Editing an antibody Fv against a RelE/ParE family toxin

The target is a bacterial RelE/ParE family toxin from a type II toxin-antitoxin system: MAYEVVVQPSAARELRKLPREIRKRIGRKIDAPANDPRPPDAKVLQGSEGFLRVRAGDYRIVYTIREKTLLVLIVRIGHPREIYRKR

The starting Fv, with its heavy (H:) and light (L:) chains each numbered sequentially, is: VH: EVQLLESGGDLIQPGGSLRLSCAASGVTVEDNGMSWVRQAPGKGLEWVSIIGLFGVEYYADSVKGRFTISRDNSKNTLYLQMHSLRAEDTAVYYCARIRSMLYFDVWGKGTTVTVSS VL: DIVMTQSPSFLSASVGDRVTITCRASQGISDNLAWYQQKPGKAPKLLIQAASTLQSGVPSRFSGSGSGTEFTLTISSLQPEDFATYYCQQYNRIPYTFGQGTKVEIK

Predicted complex (target, then binder):
């Protein structure tokens, strides 16, 4: 099944700030047409029910999967210090 | 409210180059997956290229190495740079929004490229 | 590449007829299938995504079904504005591919 990838507005703002090559690295992991929403390097974010994260360089992508609607919802993109401090 | 308007189609000789443009309104090309789809005269639809919202580019094998998809976010415009054109590239080229890398939910009117000697 | 084969390639029908178009994939694509309508000289228009989900504004006489390798588009009562060419498209994996089209003409 193909999953739709949706980026929340706040994460879209962070996406625009990223270096182009970092942004492409993220896309190859989670926005590929035949994507796997749980790639091998995805980790459950401790203390956050239902959230996963993947890495691209020094950046982390925090997302959740809505199985009923086949959605990958990207909720945060950022550097580890910034991403884990945000509420 | 979303509109896509292609331009730049022309008559050109084999081996030539063209750049197609797609001016977007009601949608931001930087925040959406965008695509080119072509249709040869009297034929069906053929996917050409996609650029995802993360900037990853995908190409049909028939155009790899010859075509480049890109966007200018300040002009809200999608491009298709075509080189080494061949007779089989003759088609109407449609600009389209690809919904989350899946299906084409908004289409432009098309621009015609004719490659002949 | 996933080959999409439509049947029939050409269909002649009268207003009011029930029309069925089939689309077969060369390998399983789950429900990752869209249907498009194209009128002469116009761009394609999305009708159905996920094999069976109608796009907003598409008349309810259009319906889609199927999964895996076999899919159908049905027009329950053909209207004059429905004479067009119909294409299926798989989005299971790149390269995304279209069927060759089914032209529906007035009898």
């Amino acid at each position: 099944m193909a999953y739709e990838v949706v980026v929340q507005p706040s994460a879209a703002r962070e996406l625009r700030k990223l270096p182009r090559e970092i942004r492409k690295r993220i896309g190859r992991k989670i926005d590929a047409p035949a994507n796997d929403p749980r790639p091998p390097d995805a980790k459950v974010l401790q203390g956050s029910e239902g959230f996963l994260r993947v890495r691209a360089g020094d950046y982390r992508i925090v997302y959740t999967i809505r199985e009923k609607t086949l959605l990958v919802l990207i909720v945060r993109i950022g550097h580890p210090r910034e991403i884990y401090r945000k509420r | 409210e979303v509109q896509l308007l292609e331009s730049g189609g022309d008559l050109i000789q084999p081996g030539g180059s063209l750049r197609l443009s797609c001016a977007a309104s009601g949608v931001t090309v930087e925040d959406n997956g965008m695509s080119w789809v072509r249709q040869a005269p009297g034929k069906g639809l053929e996917w050409v290229s996609i650029i995802g919202l993360f900037g990853v580019e995908y190409y049909a094998d028939s155009v790899k190495g010859r075509f480049t998809i890109s966007r200018d976010n300040s002009k809200n415009t999608l491009y298709l740079q075509m080189h080494s054109l061949r007779a089989e590239d003759t088609a109407v080229y449609y600009c389209a929004r690809i919904r989350s890398m899946l299906y084409f939910d908004v289409w432009g009117k098309g621009t015609t490229v004719t490659v002949s000697s | 590449d996933i080959v999409m084969t439509q049947s029939p390639s050409f269909l002649s029908a009268s207003v009011g007829d029930r029309v069925t178009i089939t689309c077969r994939a060369s390998q399983g694509i789950s429900d990752n299938l869209a249907w498009y309508q194209q009128k002469p000289g116009k761009a394609p228009k999305l009708l159905i995504q996920a094999a069976s989900t109608l796009q907003s504004g598409v008349p309810s006489r259009f319906s889609g079904s199927g999964s895996g390798t076999e899919f159908t588009l049905t027009i329950s009562s053909l209207q004059p504005e429905d004479f067009a060419t119909y294409y299926c498209q798989q989005y299971n994996r790149i390269p995304y591919t279209f069927g060759q089209g089914t032209k529906v003409e007035i009898k």

All structures here are computed, so read every effect on binding as a prediction, not a measurement.

Following H:D31->E + L:S30->A, predicted binding is essentially unaltered. In CDR-H1, H:D31 forms a salt bridge with target R16, which the longer glutamate does not keep. In CDR-L1, alanine gives up a glancing touch on target M1. Neither contact seems to contribute much, and the starting design remains the baseline.

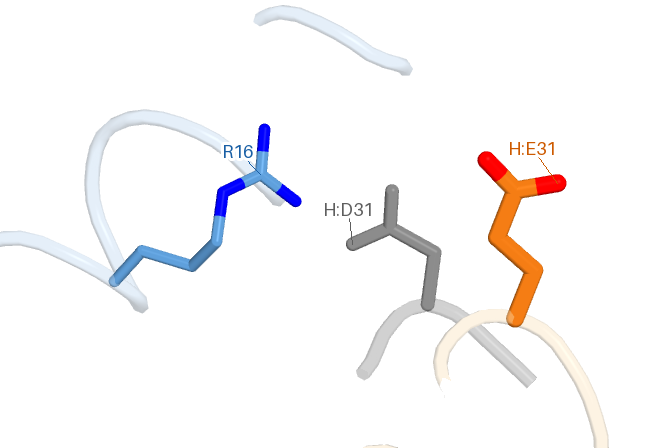
H:D31->E beside target R16, with the old side chain gray, the new one orange and the target blue. Each close-up shows one of several predicted models, with close polar atoms joined by dashes; the text goes by what most predictions agree on, which may be fewer bonds.

Carrying H:F54->Y + L:I94->T, the binder is predicted to bind less well than the baseline. H:F54 in CDR-H2 sits in a largely hydrophobic patch including target V7, L15, I26 and I30, while L:I94 in CDR-L3 rests on target P33. The mutant cannot be placed reliably. Adding hydroxyls at nonpolar contacts may be costly, but either edit could be responsible. Both are dropped.

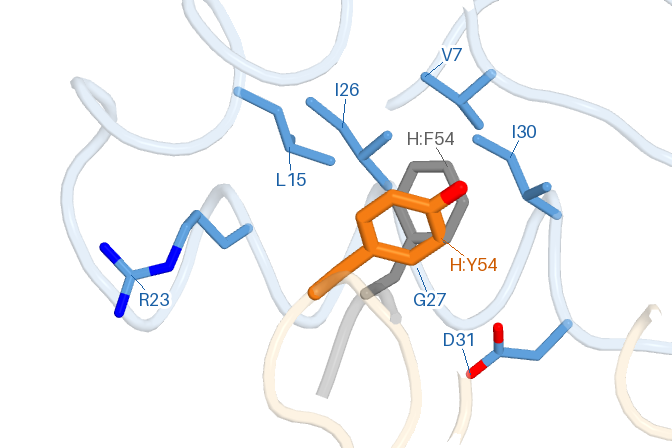
H:F54->Y among target V7, L15, I26, G27 and I30.

Here H:G52->K + H:R99->K is examined, and modeled binding is diminished. H:G52 in CDR-H2 only grazes target D31, as H:R99 in CDR-H3 does target E4. Lysines might seem suited to these acids, yet no dependable binding geometry emerges. One possibility is that the glycine's position has no room for a long side chain. The baseline stands.

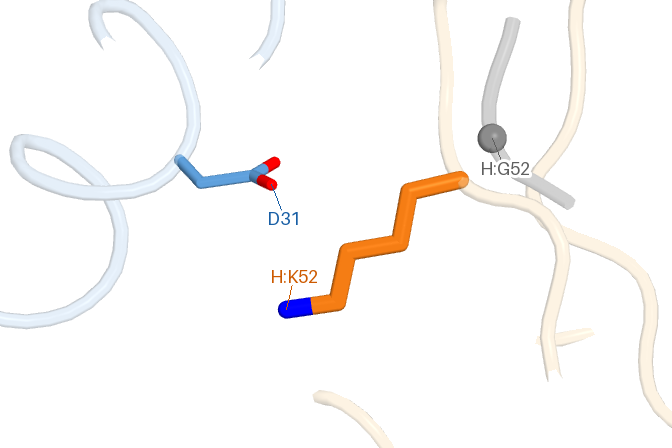
H:G52->K beside target D31.

With L:Y96->F, binding is expected to increase relative to the baseline. The CDR-L3 tyrosine lies against target P33, whereas phenylalanine, lacking the hydroxyl, makes no lasting contact. H:F54 also loses touch with target V7. These contacts do not explain the gain, but the mutant becomes the baseline.

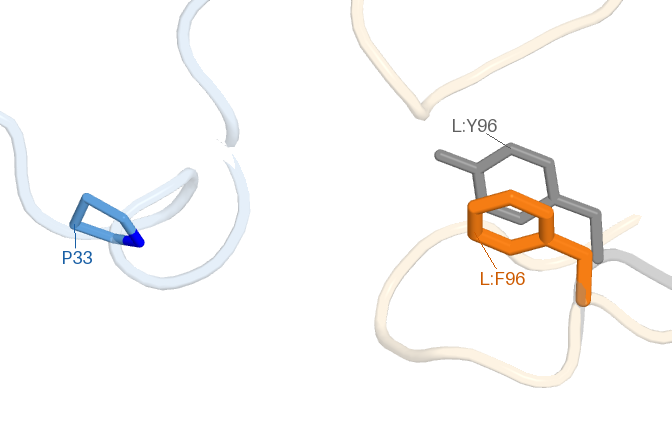
L:Y96->F near target P33.

H:D31->W + H:F54->L + H:L102->Y + L:N92->P is predicted to be highly detrimental to binding. The edits replace the salt bridge partner of target R16, shrink the side chain against target L15 and I30, and enlarge the CDR-H3 residue on target A2 and E4. L:N92 has no stable contact, though proline could distort CDR-L3. With the mutant's placement uncertain, the causes cannot be separated, and all are discarded.

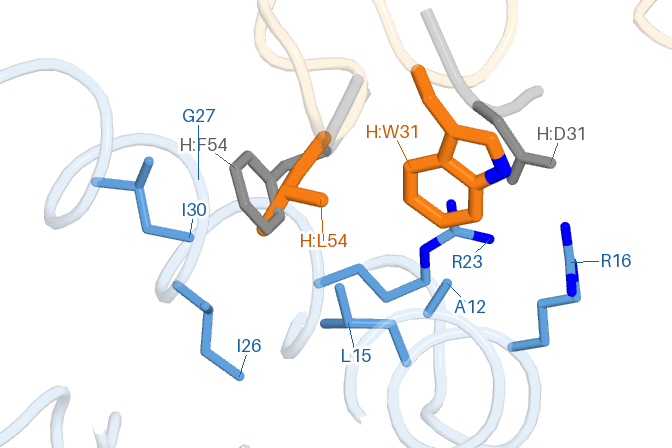
H:F54->L and H:D31->W with target L15, R16, R23, I26 and I30.

Following H:L53->K, predicted binding is sharply reduced. This CDR-H2 leucine leans on target V7, a strand residue, and with lysine the complex has no well-defined arrangement. Lysine probably brings its charge into nonpolar surroundings without finding suitable partners for it. Leucine stays.

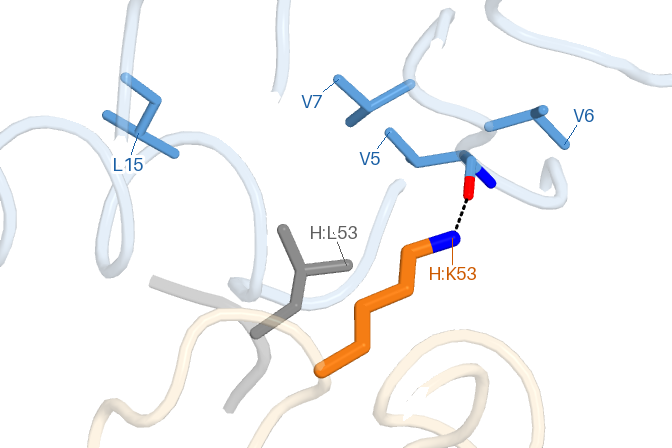
H:L53->K near target V5, V6, V7 and L15.

Carrying H:L53->I + H:S100->R, the binder is impaired in modeled binding. H:S100 in CDR-H3 nestles against target E4 and V5 and hydrogen bonds to the V5 backbone. Arginine may be too large for so close an approach, despite the nearby acid, while isoleucine's branching could alter the fit against target V7. No trustworthy pose distinguishes these ideas, and neither edit is kept.

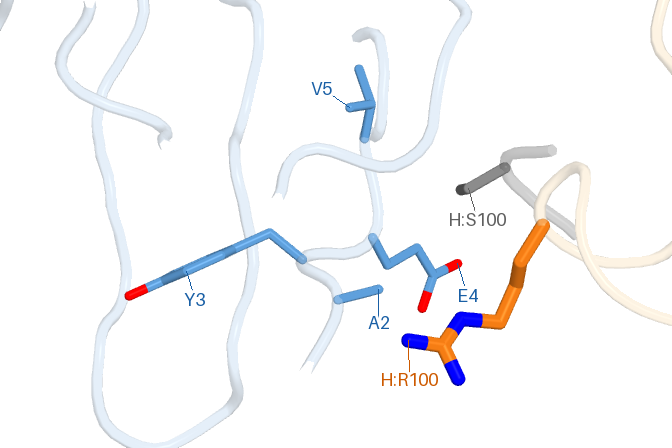
H:S100->R alongside target A2, Y3, E4 and V5.

Here H:Y58->I + L:S30->E is examined, and predicted binding is greatly diminished. In the baseline, H:Y58 of CDR-H2 lies against target D31 and hydrogen bonds to it, while L:S30 bonds to the backbone of target M1. Both edits remove a hydroxyl, which may cost those bonds, although the mutant's contacts are unresolved. The pair is set aside.

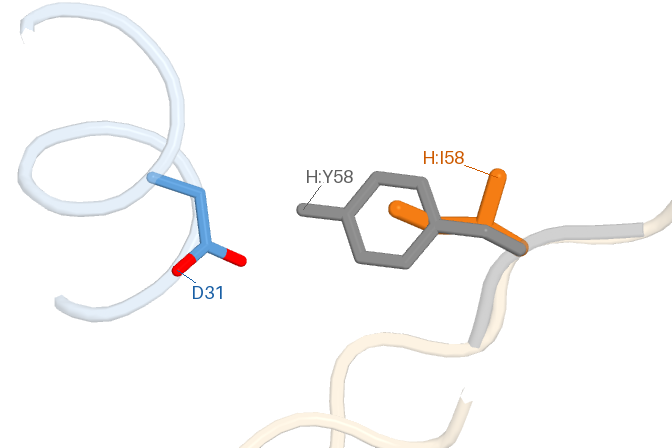
H:Y58->I beside target D31, with the mutant laid onto the baseline's pose.

With H:Y58->G, binding is expected to fall far below the baseline. Glycine offers target D31 neither a ring nor a hydroxyl and may also loosen the binder's backbone, and no convincing pose is found. This single edit shows that the tyrosine matters in its own right, so it is retained.

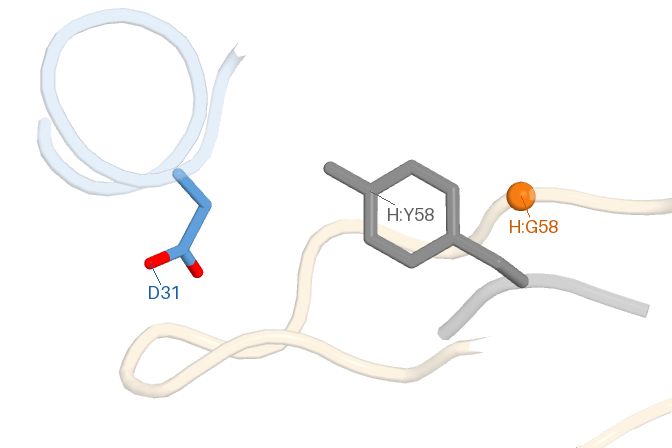
H:Y58->G beside target D31.

H:G55->N + H:Y58->K is computed to be strongly detrimental to binding. H:G55 in CDR-H2 just brushes target K24. Lysine at H:58 could in principle pair with target D31, but the mutant has no reliable placement. Charge seems a poor substitute for the tyrosine's ring and hydrogen bond, though the asparagine may share the blame. The baseline is unchanged.

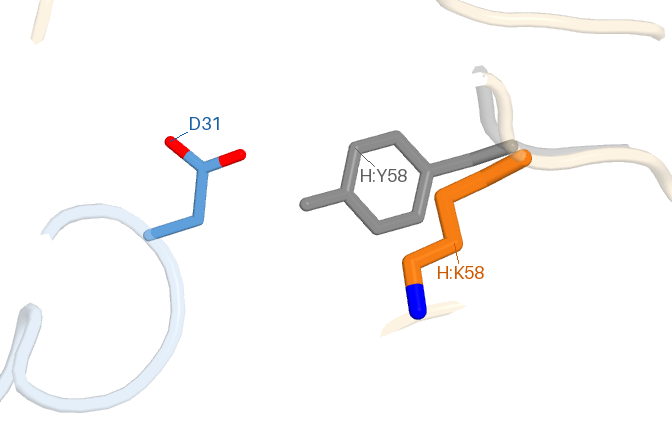
H:Y58->K beside target D31, with the mutant laid onto the baseline's pose.

Following H:T28->N + H:I98->H, predicted binding is enhanced. These positions, in CDR-H1 and CDR-H3, make no persistent target contact before or after, so they may act by reshaping the loops. H:E30 moves its salt bridge from target R23 to R16, and H:F54 gains contact with target V5 and R23. H:Y58 lets go of target D31, suggesting that this contact is not the tyrosine's whole value. Both edits enter the baseline.

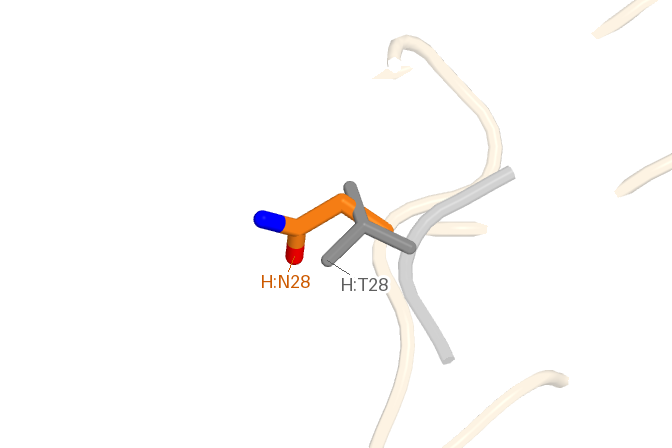
H:T28->N, with no target residue close enough to draw.

Carrying H:L53->R + H:F54->Q + H:F104->M + L:S30->R, the binder is improved in predicted binding, and this mutant becomes the baseline. The pose shifts. H:L53 had been using its backbone to bond to target R23 and D31; arginine instead hydrogen bonds to the backbone of target V5 and I30 and forms a salt bridge with D31. Such partners may accommodate a charge in a way the earlier lysine could not.

H:Q54 keeps only target L15 from the phenylalanine's broad patch, L:R30 trades a faint touch on target M1 for contact with N35, and H:104 in CDR-H3 stays out of steady contact. Elsewhere, H:Y58 regains target D31, H:L102 meets target A2, and H:E30 releases target R16 and R23. No single edit can take the credit.

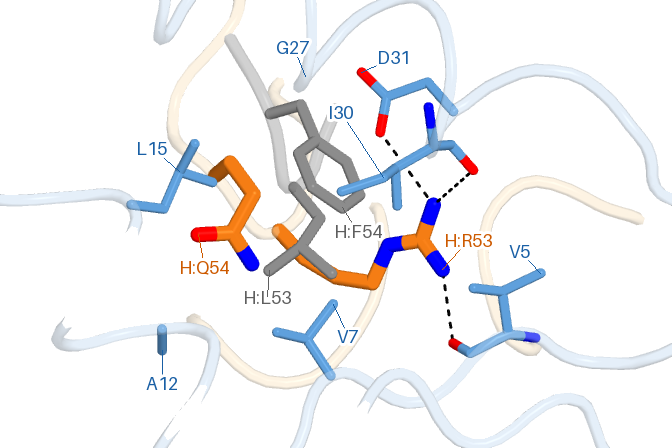
H:F54->Q and H:L53->R among target V5, V7, L15, I30 and D31.

Here L:D31->I is examined, and computed binding is severely diminished. This CDR-L1 aspartate hydrogen bonds to target N35 and the backbone of target M1, which isoleucine's side chain cannot do. The pose moves, separating L:N32 from target N35 and H:Y58 from target D31. New contacts from H:R53 and H:Q54 around target G27 and D31 apparently fail to compensate. Aspartate stays.

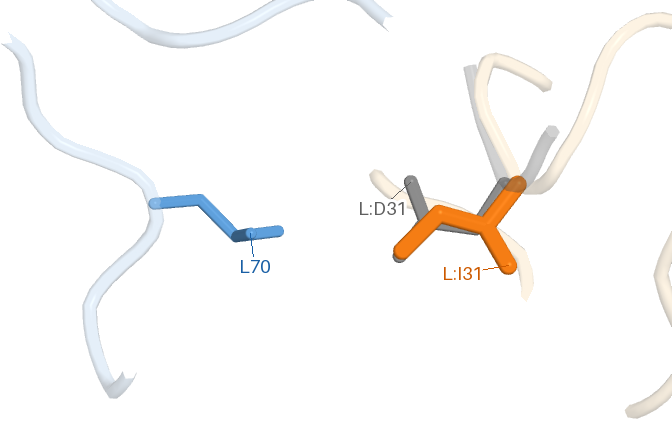
L:D31->I near target L70, with the old binder laid onto the new pose.

With H:R99->Q + H:S100->N + H:M101->W + H:L102->Y, binding is expected to decrease steeply. In the baseline's CDR-H3, H:R99 forms a salt bridge with target E4, H:S100 bonds to the target V5 backbone, H:M101 rests on target D31, and H:L102 touches target A2 and P33. Removing the charge while enlarging its neighbors plausibly spoils this close fit. The mutant has no clear pose and is dropped.

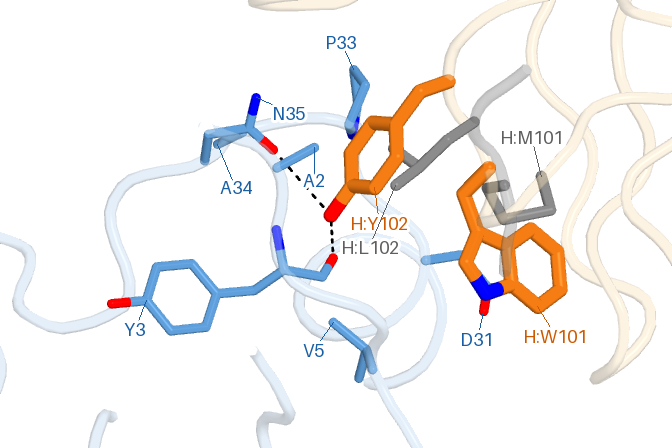
H:L102->Y and H:M101->W with target A2, Y3, D31, P33 and N35.

H:S100->Q is predicted to be very detrimental to binding. Like serine, glutamine touches target E4 and bonds to the V5 backbone. However, H:R53 loses its links to target I30 and D31, and L:D31 loses its bond to target N35. The longer side chain appears to preserve its own contacts at the expense of others, so serine is kept.

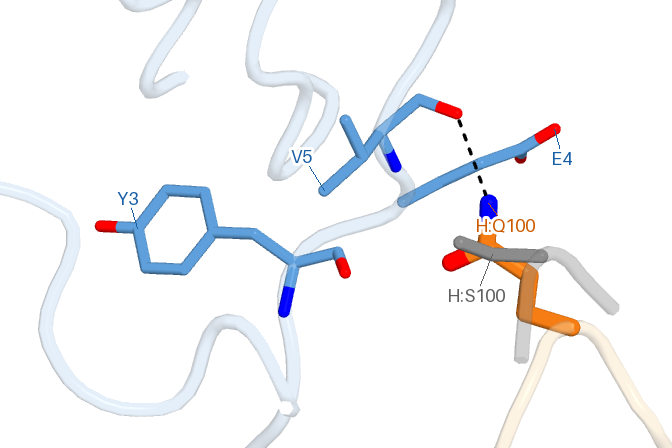
H:S100->Q alongside target Y3, E4 and V5.

Following H:Q54->V + L:R30->K, modeled binding is enhanced. Where glutamine touches only target L15, valine also reaches V7 and G27, and H:R53 now settles against target V5. Lysine keeps the arginine's contact with target N35. A compact nonpolar side chain on a nonpolar patch is the likelier explanation, though the edits are not tested apart. Both are carried forward.

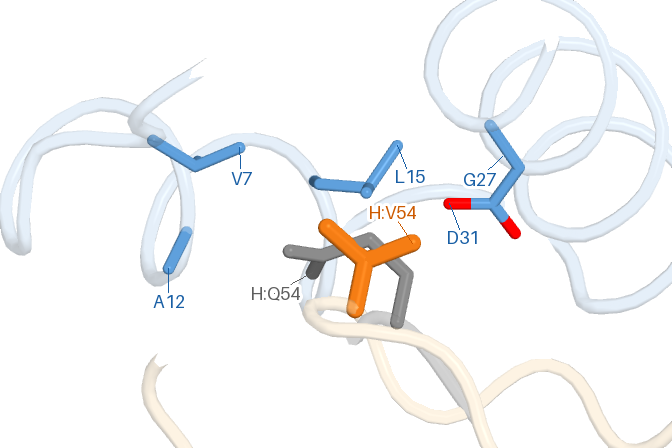
H:Q54->V among target V7, A12, L15, G27 and D31.

Carrying H:M101->F + H:L102->S, the binder is heavily impaired in predicted binding. A rigid ring replaces the flexible methionine against target D31, and a small polar residue replaces the leucine on target A2 and P33. Crowding or lost hydrophobic contact could each account for this, but the mutant's geometry is too uncertain to tell. The baseline holds.

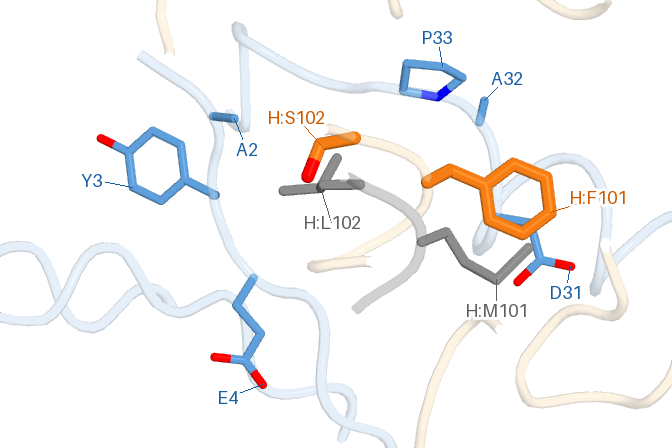
H:L102->S and H:M101->F with target A2, E4, D31 and P33.

Here H:R53->L + L:K30->R is examined, and predicted binding is enhanced. Leucine gives up the arginine's salt bridge and its bonds to the target backbone, but lies against target V5 and I30 and bonds to target D31 through its own backbone. L:R30 still meets target N35. H:L102 exchanges target P33 for E4, and L:D31 loses its bonds to target M1 and N35. Beside H:V54, nonpolar contact may be worth more than a charge that must shed water, though neither edit is isolated. Both are kept.

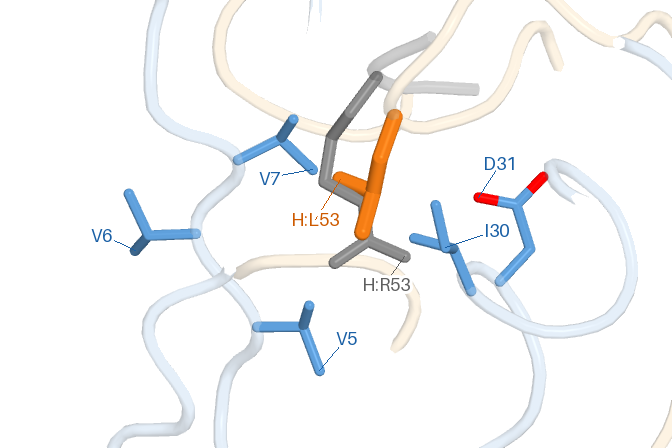
H:R53->L among target V5, V6, V7, I30 and D31.

This mutant is the best design overall and is predicted to bind far better than the start. Its net edits are H:T28->N + H:F54->V + H:I98->H + H:F104->M + L:S30->R + L:Y96->F.

Its sequence is: VH: EVQLLESGGDLIQPGGSLRLSCAASGVNVEDNGMSWVRQAPGKGLEWVSIIGLVGVEYYADSVKGRFTISRDNSKNTLYLQMHSLRAEDTAVYYCARHRSMLYMDVWGKGTTVTVSS VL: DIVMTQSPSFLSASVGDRVTITCRASQGIRDNLAWYQQKPGKAPKLLIQAASTLQSGVPSRFSGSGSGTEFTLTISSLQPEDFATYYCQQYNRIPFTFGQGTKVEIK

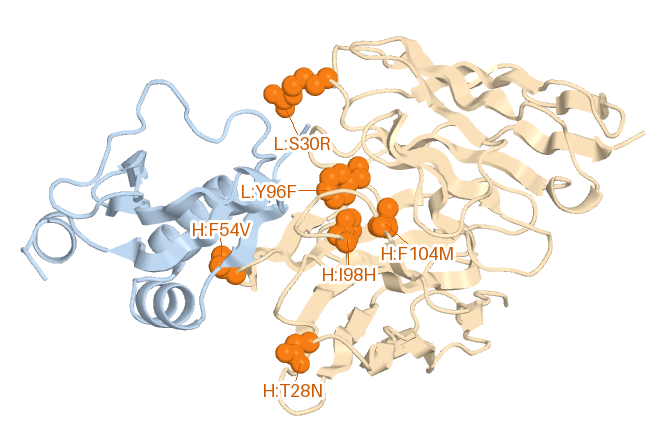
The whole final complex, with the target pale blue, the binder pale orange and side chains that differ from the start as orange spheres.

Against this target, the predictions favor an interface carried by CDR-H2 and CDR-H3. In CDR-H2 they favor aliphatic side chains: H:L53 and H:V54 cover target V5, V7, L15 and I30, where strand and helices meet, and H:V56 lies over target G27. Tyrosine is preferred at H:58, against target R28 and D31. In CDR-H3 they favor arginine at H:99 to pair with target E4, a small serine at H:100 to bond to the target V5 backbone, and nonaromatic hydrophobic residues at H:101 and H:102. At the rim, arginine or lysine at L:30 and the polar L:D31 and L:N32 suit the region around target N35.

The predictions disfavor replacing H:Y58, enlarging H:S100, putting lysine at H:53 or putting isoleucine at L:31. Aromatic residues at H:101 also fare badly, although they appear only alongside other edits. Because some predicted gains arise at positions with no steady target contact, and one large loss leaves the edited residue's contacts intact, each edit is best judged by its effect on the whole interface.